The target is a LytTR family DNA-binding domain-containing protein from unclassified *Bifidobacterium*, and the binder is a nanobody. Every structure, contact and effect described here is computed by a structure prediction model, and none has been confirmed by experiment.

Target sequence: MNVDFQSDSDLRNDQIRVVVHAAKPTGEVTRLLRGIAALEQEVSSIVSVQSGGRLEVVRKNDIVAIEIDGELLLLKIFDSDAQQYRDNASAEPASEEPVSSPRIRTLAIKDGLAHFAKCLSKADFVRVSRQVIINLRYLQSLEISYSGNMMAKLSGGVTETVSRHYVTNLRKLLGA

Starting nanobody, numbered sequentially along the chain: EVQLVESGGGLVQAGGSLRLSCVASGIIVAVTEIAWYRQPPGNERDWVATIYRDKIKYADSVKGRFTVSRDNAKNTLYLQMNSLEPEDTATYYCWDEPRRIWGQGTLVTVSS

The predicted pose of the binder on its target:
Amino acid sequence: MNVDFQSDSDLRNDQIRVVVHAAKPTGEVTRLLRGIAALEQEVSSIVSVQSGGRLEVVRKNDIVAIEIDGELLLLKIFDSDAQQYRDNASAEPASEEPVSSPRIRTLAIKDGLAHFAKCLSKADFVRVSRQVIINLRYLQSLEISYSGNMMAKLSGGVTETVSRHYVTNLRKLLGA
Amino acid sequence: EVQLVESGGGLVQAGGSLRLSCVASGIIVAVTEIAWYRQPPGNERDWVATIYRDKIKYADSVKGRFTVSRDNAKNTLYLQMNSLEPEDTATYYCWDEPRRIWGQGTLVTVSS
């Protein structure tokens, strides 16, 4: 069995199209298709993006915020593994090197904000300006700012301006 | 700083009820994924229930007996525990899923 990859720019970044070529639709083909369908549940929680010449796999729920920066999108990714780093081989209590500071990893990708957002849950990822989408899971506070704008403070020290035109929708999602 | 403070634990007779609270600061309970876990004496932590926005899921062992709710104005999560059994004896914890933060826990002891 040969397995190949083909890029298709018409697909969303979280979309995968699988084509099985075989001479006949045998029981082996049917079992293979069922196996692929079972894997789809795991794949739908991730997105593959190209950044710096690398293919990166990102969990959607780890994306804290998405910003336009010129022709690029900046994905701000919460590094949950950094908070779980401990020396389990040590006989001493694990608190010897307790680093509880969350870390944000930034990926730059070439995509449009609206196009990339099609792969994201609109219940979880909310537009807060023309340039910014935030993940509500990481929202820590929403503070008054200048001229009817607000400042969203997110995990990992990330801050984003909520433009006044987006404030009403954001407050509604928070149950206000 | 994110902080989760559980309370409401205590000693209760089998068949009784207890309500636990988890007061949160530094997060917004209305929009984040928060769970209850419990750790029976000498055992690992077991998942109990999760609330995320308008979705609530329960472990099979507590379904129908335990109810999760929250008060967004108080930024507080609740666990109503009914028809308690000795096997429910554990330290109960809040868990902030996105940030991987535990509360301090509150002890529940169910006597026969």

### Trial 1: valine in place of Pro98

Pro98 sits in CDR3 of the starting design, which serves as the first baseline. What happens when valine takes its place?

The mutation comes out behind in the prediction, so the baseline keeps Pro98. The direct contacts hardly explain this: proline packs against the target's Arg137 and Tyr138, and so does valine. The visible loss is elsewhere, where the binder's Thr32 no longer hydrogen-bonds to the backbone of Arg137. Perhaps valine, lacking proline's rigid ring, holds the loop less well, but that is only an inference.

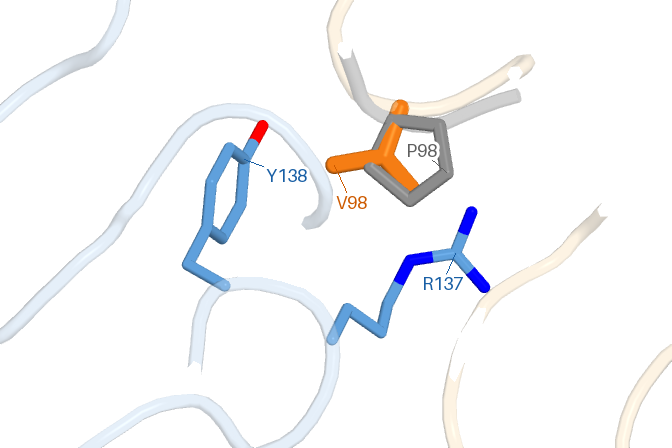
Valine in place of Pro98, with the old side chain in gray, the new one in orange and the target's Arg137 and Tyr138 in blue. Dashes in these pictures mark polar contacts in a single prediction; a bond that most other predictions lack is treated as absent in the text.

### Trial 2: valine in place of Arg53

Arg53 belongs to CDR2. Can a short, greasy side chain do its job?

The calculation disfavors the mutation, and Arg53 stays. In the baseline, the arginine side chain hydrogen-bonds to the backbone of the target's Ala123. Val53 makes no lasting contact with the target at all. The likely reason is simple: valine's side chain cannot form hydrogen bonds, so the link to Ala123 has no replacement.

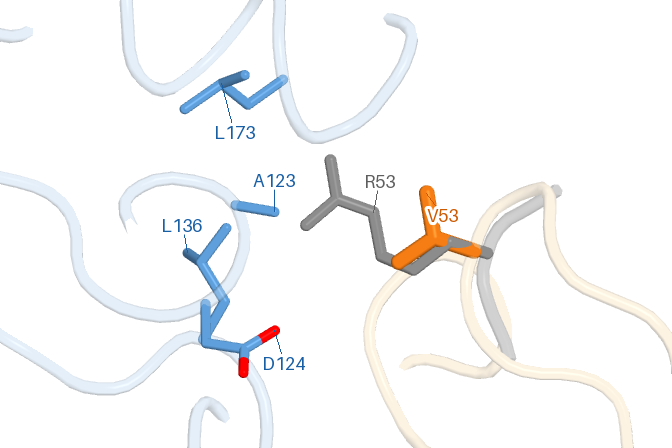
Valine in place of Arg53, shown with the target's Ala123, Asp124, Leu136 and Leu173.

### Trial 3: leucine in place of Arg100

Arg100 lies in CDR3. Would leucine, uncharged and hydrophobic, serve better there?

It is predicted to be deleterious, and the baseline is unchanged. Arg100 packs against the target's Ser80, whereas Leu100 packs against Gln83 instead. One contact is traded for another, so the count alone says little. Both target residues are polar, which probably makes them poor company for a purely hydrophobic side chain.

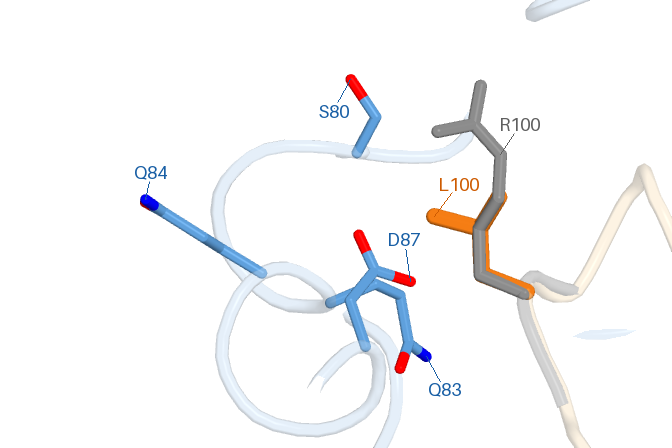
Leucine in place of Arg100, shown with the target's Ser80, Gln83, Gln84 and Asp87.

### Trial 4: lysine in place of Gly26

Gly26, in CDR1, has no side chain to offer. What does a long, positively charged one add?

The mutation comes out ahead in the prediction, and Lys26 joins the baseline. Glycine has only a marginal contact with the target's Gln140; lysine packs against it properly. There are costs, since Thr32 loses its hydrogen bond to the backbone of Arg137 and Tyr52 no longer packs on Asp124. The added reach of lysine toward a polar neighbor presumably outweighs them.

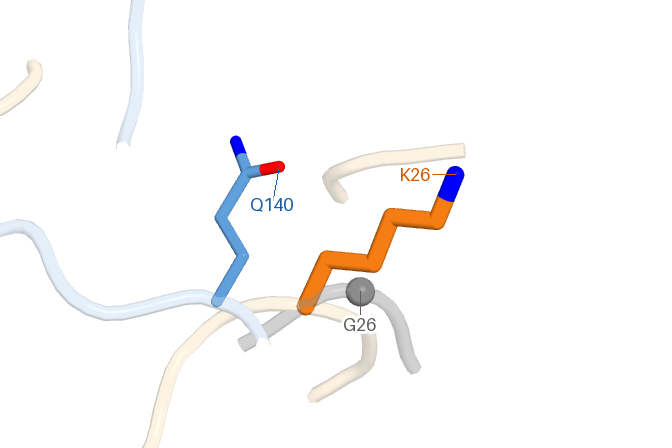
Lysine in place of Gly26, shown with the target's Gln140.

### Trial 5: lysine in place of Ile28

Two positions along the same loop sits Ile28. Does lysine suit this spot as well?

The calculation strongly disfavors it, and Ile28 remains. The isoleucine packs against the target's Leu139 and Gln140, while Lys28 keeps only a faint touch on either. Leu139 is hydrophobic, so a charged side chain is probably a poor partner for it. Neighboring positions in one loop can evidently call for different chemistry.

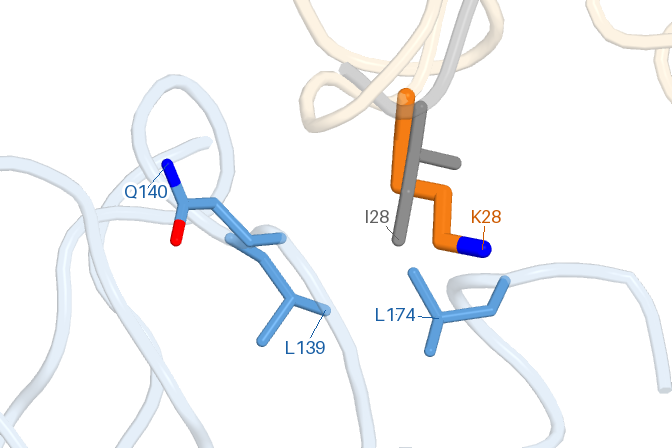
Lysine in place of Ile28, shown with the target's Leu139, Gln140 and Leu174.

### Trial 6: phenylalanine in place of Tyr52

Phenylalanine is tyrosine without the hydroxyl group. How much does that group matter at position 52, in CDR2?

Enough for the mutation to be predicted deleterious; the baseline retains Tyr52. The tyrosine hydrogen-bonds to the target's Asp124 and Arg137 and also packs on Arg137. Phe52 packs on both residues but bonds to neither. Elsewhere, Thr32 regains its hydrogen bond to the backbone of Arg137, while Lys26 loses its packing on Gln140. The missing polar group is the likeliest cause, though the change at Lys26 may contribute.

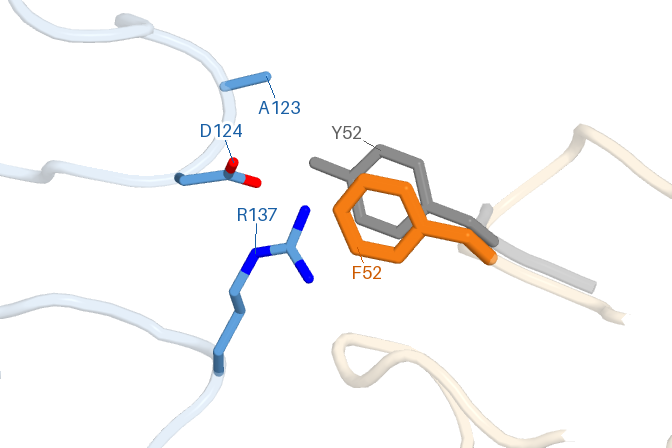
Phenylalanine in place of Tyr52, shown with the target's Ala123, Asp124 and Arg137.

### Trial 7: proline in place of Ile101

Ile101, in CDR3, has no lasting contact with the target. Is it therefore free to change?

Far from it: proline comes out far behind in the prediction, and Ile101 stays. The model no longer settles on a trustworthy placement for the binder, so there are no new contacts to interpret. Nor do the old ones explain the result. Proline restricts the backbone, and it may disturb the shape of the loop that carries the neighboring contact residues.

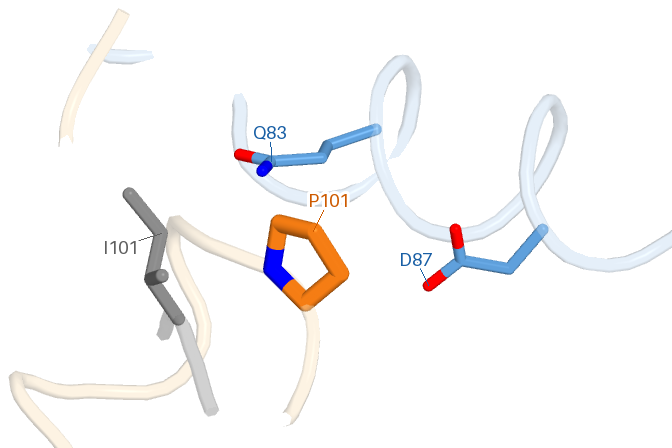
Proline in place of Ile101, laid onto the earlier design's pose, with the target's Gln83 and Asp87.

### Trial 8: leucine in place of Val31

Val31 is in CDR1. Leucine is also hydrophobic but slightly larger. Does the extra size help?

The calculation favors it, and Leu31 enters the baseline. Valine packs against the target's Leu136 and Leu174; leucine keeps both and adds Leu139. A larger hydrophobic side chain among three leucines is a sensible source of the gain. The modelled pose also shifts, however, so the improvement may not come from this contact alone.

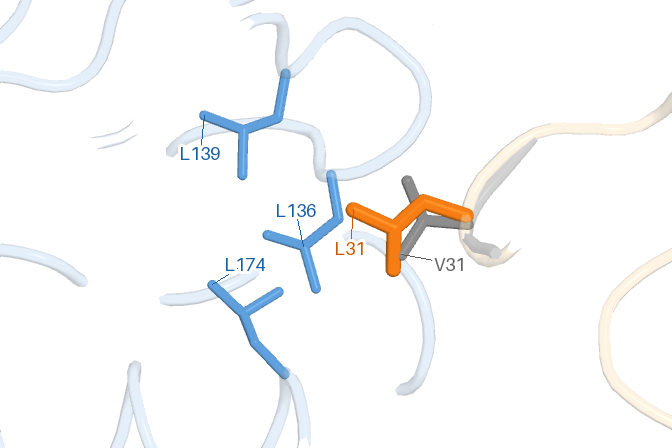
Leucine in place of Val31, with the old binder laid onto the new pose and the target's Leu136, Leu139 and Leu174.

### Trial 9: lysine in place of Tyr52

Back at position 52, what if the aromatic ring gives way to a flexible positive charge?

Lysine comes out behind in the prediction, leaving Tyr52 in the baseline. Tyr52 now hydrogen-bonds to the target's Asp124 and packs on Arg137. Lys52 forms a salt bridge with Asp124 but places its charge near that of Arg137. The pose shifts, and the binder's Glu97 gains a salt bridge with Arg137. Even two new salt bridges do not rescue the design, perhaps because like charges repel beside Arg137.

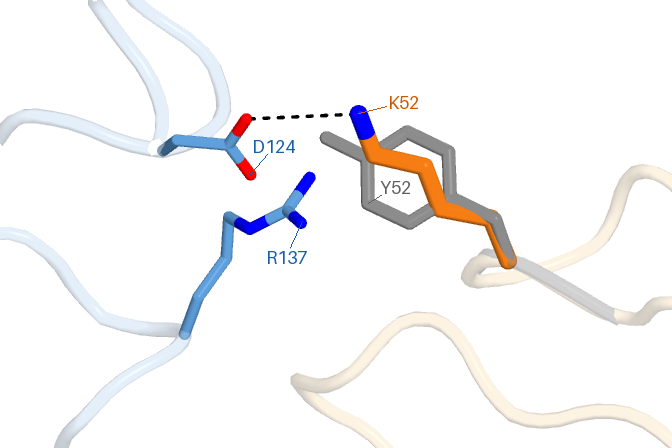
Lysine in place of Tyr52, with the old binder laid onto the new pose and the target's Asp124 and Arg137.

### Trial 10: glutamate in place of Tyr52

If a positive charge is tried at position 52, why not a negative one?

Glutamate is predicted to be neutral, roughly level with the baseline, and is not carried forward. The pattern is the mirror image of lysine's: Glu52 forms a salt bridge with the target's Arg137 but sits close to the like charge of Asp124. Tyrosine's hydrogen bond to Asp124 and packing on Arg137 are gone, and the pose shifts. Attraction to one neighbor and repulsion from the other may roughly cancel.

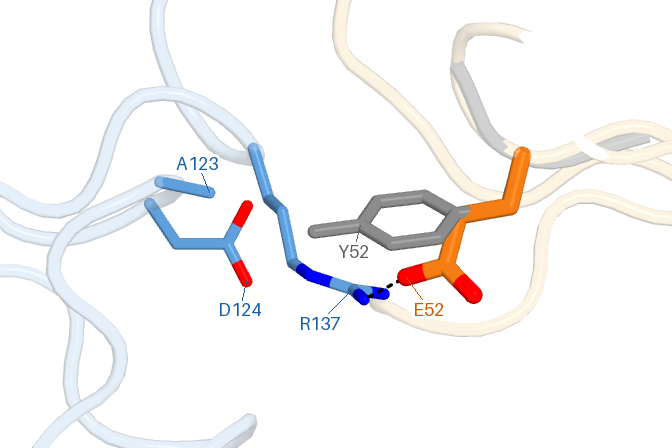
Glutamate in place of Tyr52, shown with the target's Ala123, Asp124 and Arg137.

### Trial 11: histidine in place of Tyr52

Histidine offers a smaller aromatic ring that is also polar. Can it satisfy both neighbors of position 52?

The mutation is predicted to be beneficial, and His52 replaces Tyr52 in the baseline. Where the tyrosine hydrogen-bonds only to the target's Asp124, histidine bonds to both Asp124 and Arg137, and it still packs on Arg137. A ring that combines packing with polarity seems to fit this mixed pair. The pose shifts too, so the credit is not certain to belong to these contacts alone.

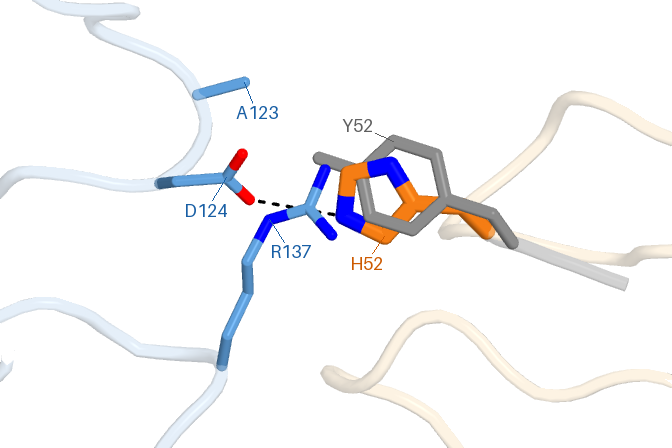
Histidine in place of Tyr52, shown with the target's Ala123, Asp124 and Arg137.

### Trial 12: asparagine in place of Arg100

In the current baseline, could a shorter, uncharged but still polar side chain stand in for Arg100?

The calculation strongly disfavors asparagine, and Arg100 stays. The arginine now forms a salt bridge with the target's Asp62 and both hydrogen-bonds to and packs on Ser80, despite lying near the like charge of Arg59. With Asn100, the model finds no reliable binding pose. Asparagine has no charge with which to form the salt bridge to Asp62, a plausible part of the loss.

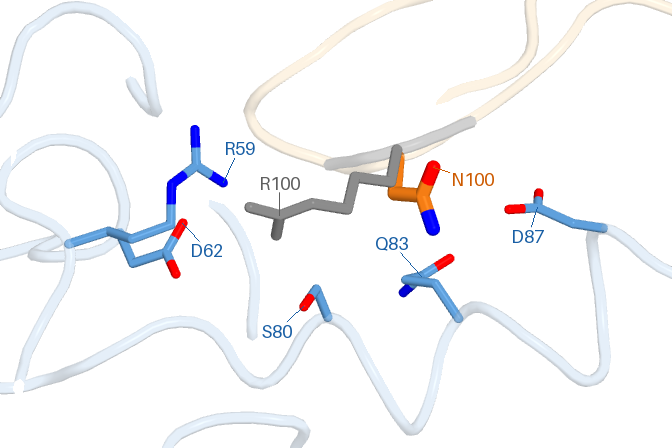
Asparagine in place of Arg100, laid onto the earlier design's pose, with the target's Arg59, Asp62, Ser80, Gln83 and Asp87.

### Trial 13: tyrosine in place of Pro98

Tyrosine is large, aromatic and able to hydrogen-bond. Does it improve on Pro98?

It comes out far behind in the prediction, so Pro98 remains. The proline packs on the target's Arg137 and Tyr138, and its backbone hydrogen-bonds to Tyr138. Tyr98 appears richer, with hydrogen bonds to Asn61 and Arg137 and packing on Asn61, Arg137 and Tyr138. Yet the backbone bond disappears, and His52 loses its hydrogen bond to Asp124. The bulkier side chain may disrupt its surroundings; its own contacts do not account for so large a drop.

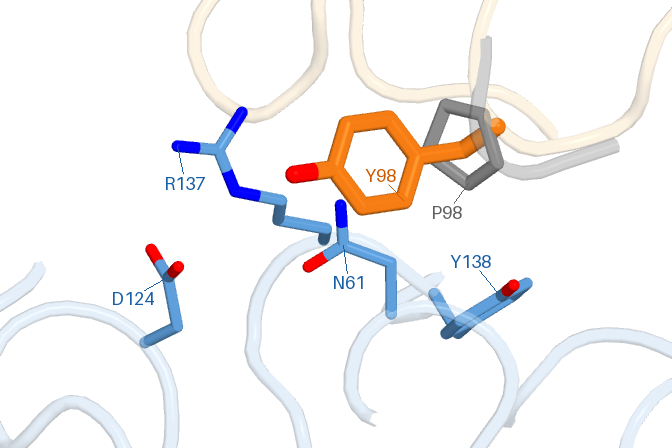
Tyrosine in place of Pro98, shown with the target's Asn61, Asp124, Arg137 and Tyr138.

### Trial 14: glutamine in place of Leu31

Glutamine is similar in length to leucine, but polar. Does position 31 tolerate the swap?

The mutation is disfavored by the calculation, and the baseline holds on to Leu31. Leucine packs on the target's Leu136, Leu139 and Leu174; glutamine keeps the first and last but loses Leu139. Arg53 gains packing on Ala123, which evidently does not compensate. A polar side chain is probably a weaker match for this hydrophobic cluster.

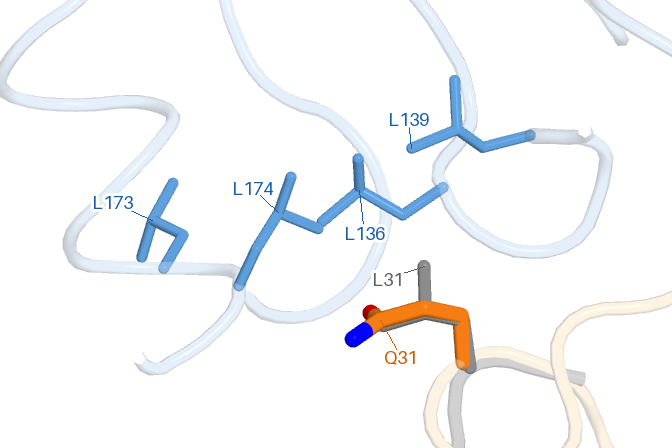
Glutamine in place of Leu31, shown with the target's Leu136, Leu139, Leu173 and Leu174.

### Trial 15: isoleucine in place of Glu33

Glu33 is the negatively charged member of CDR1. Can a hydrophobic side chain take over?

Isoleucine is predicted to be deleterious, and Glu33 is retained. The glutamate forms a salt bridge with the target's Arg137. Ile33 still packs on that arginine but has no charge to pair with it. Losing the attraction between opposite charges is the natural explanation.

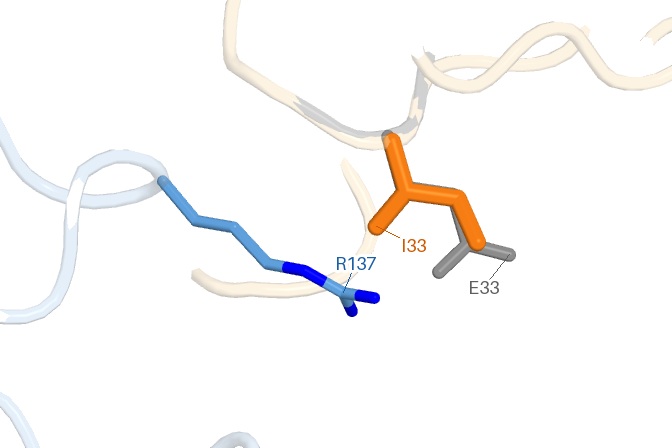
Isoleucine in place of Glu33, shown with the target's Arg137.

### Trial 16: leucine in place of Arg100

This mutation was tried on the starting design. Does it fare differently now that the baseline has changed?

It does worse still: leucine now comes out far behind, and Arg100 stays. Earlier, the arginine only packed on the target's Ser80. In this baseline it also hydrogen-bonds to Ser80 and forms a salt bridge with Asp62, with Arg59's like charge nearby. Leucine can supply neither polar interaction, and the model loses confidence in where the binder sits. Arg100 probably has more to lose here than it did at the start.

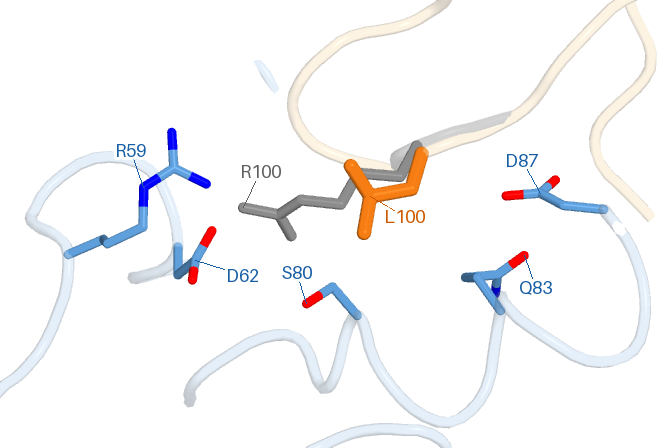
Leucine in place of Arg100, laid onto the earlier design's pose, with the target's Arg59, Asp62, Ser80, Gln83 and Asp87.

### Trial 17: glutamate in place of Arg99

Arg99 is next to Arg100 in CDR3. What follows from reversing its charge?

A large predicted loss: the calculation strongly disfavors glutamate, and Arg99 stays in the baseline. The arginine packs on the target's Phe78, Tyr138 and Ser155, and its side chain hydrogen-bonds to Ser155 and to the backbone of Arg137. With Glu99, no dependable pose emerges. A shorter side chain of opposite charge probably cannot reproduce this set of contacts.

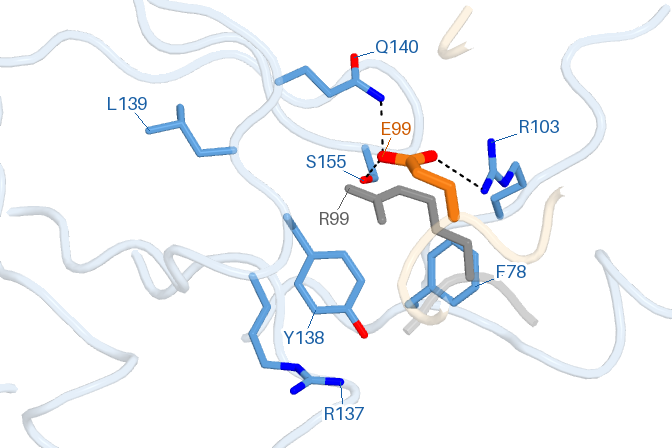
Glutamate in place of Arg99, shown with the target's Phe78, Arg103, Arg137, Tyr138, Leu139, Gln140 and Ser155.

### What this target wants from a binder

The best design overall carries three mutations, Lys26, Leu31 and His52, and is predicted to be far better than the start.

Final nanobody: EVQLVESGGGLVQAGGSLRLSCVASKIIVALTEIAWYRQPPGNERDWVATIHRDKIKYADSVKGRFTVSRDNAKNTLYLQMNSLEPEDTATYYCWDEPRRIWGQGTLVTVSS

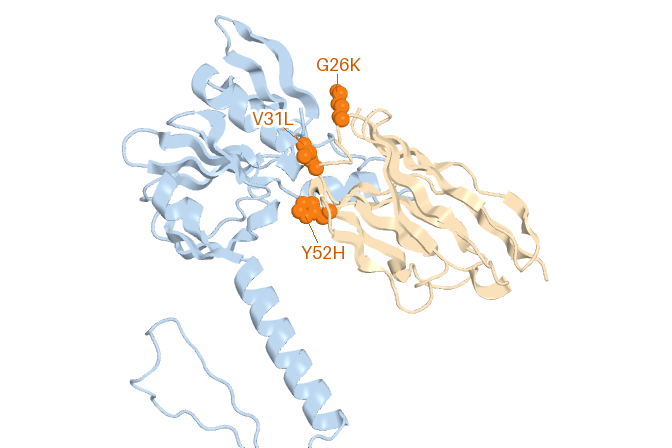
The whole final complex, with the target in pale blue, the binder in pale orange and the side chains that differ from the start as orange spheres.

The predictions favor matching each binder position to its own patch of the target. In CDR1, positions 28 and 31 want hydrophobic side chains near the target's leucines: isoleucine at 28, and leucine rather than valine or glutamine at 31. Position 26 gains from lysine beside Gln140, yet lysine at 28 is costly. Position 33 favors glutamate, which pairs with Arg137.

In CDR2, position 52 faces both Asp124 and Arg137. Histidine does best there, ahead of tyrosine; phenylalanine lacks the polar contacts, and a full charge of either sign attracts one neighbor while crowding the other. Because the pose shifted in several of these trials, the explanation remains tentative. Arg53 is worth keeping for its hydrogen bond to the backbone of Ala123.

CDR3 looks the least forgiving. Arg99 and Arg100 appear to need their long, positively charged side chains, and Pro98 outdoes both valine and tyrosine for reasons the contacts only partly reveal. Proline at 101 is best avoided, even though Ile101 has no steady contact of its own. Above all, the predictions advise against judging a mutation by its number of new contacts: Tyr98 gains several and still falls far behind.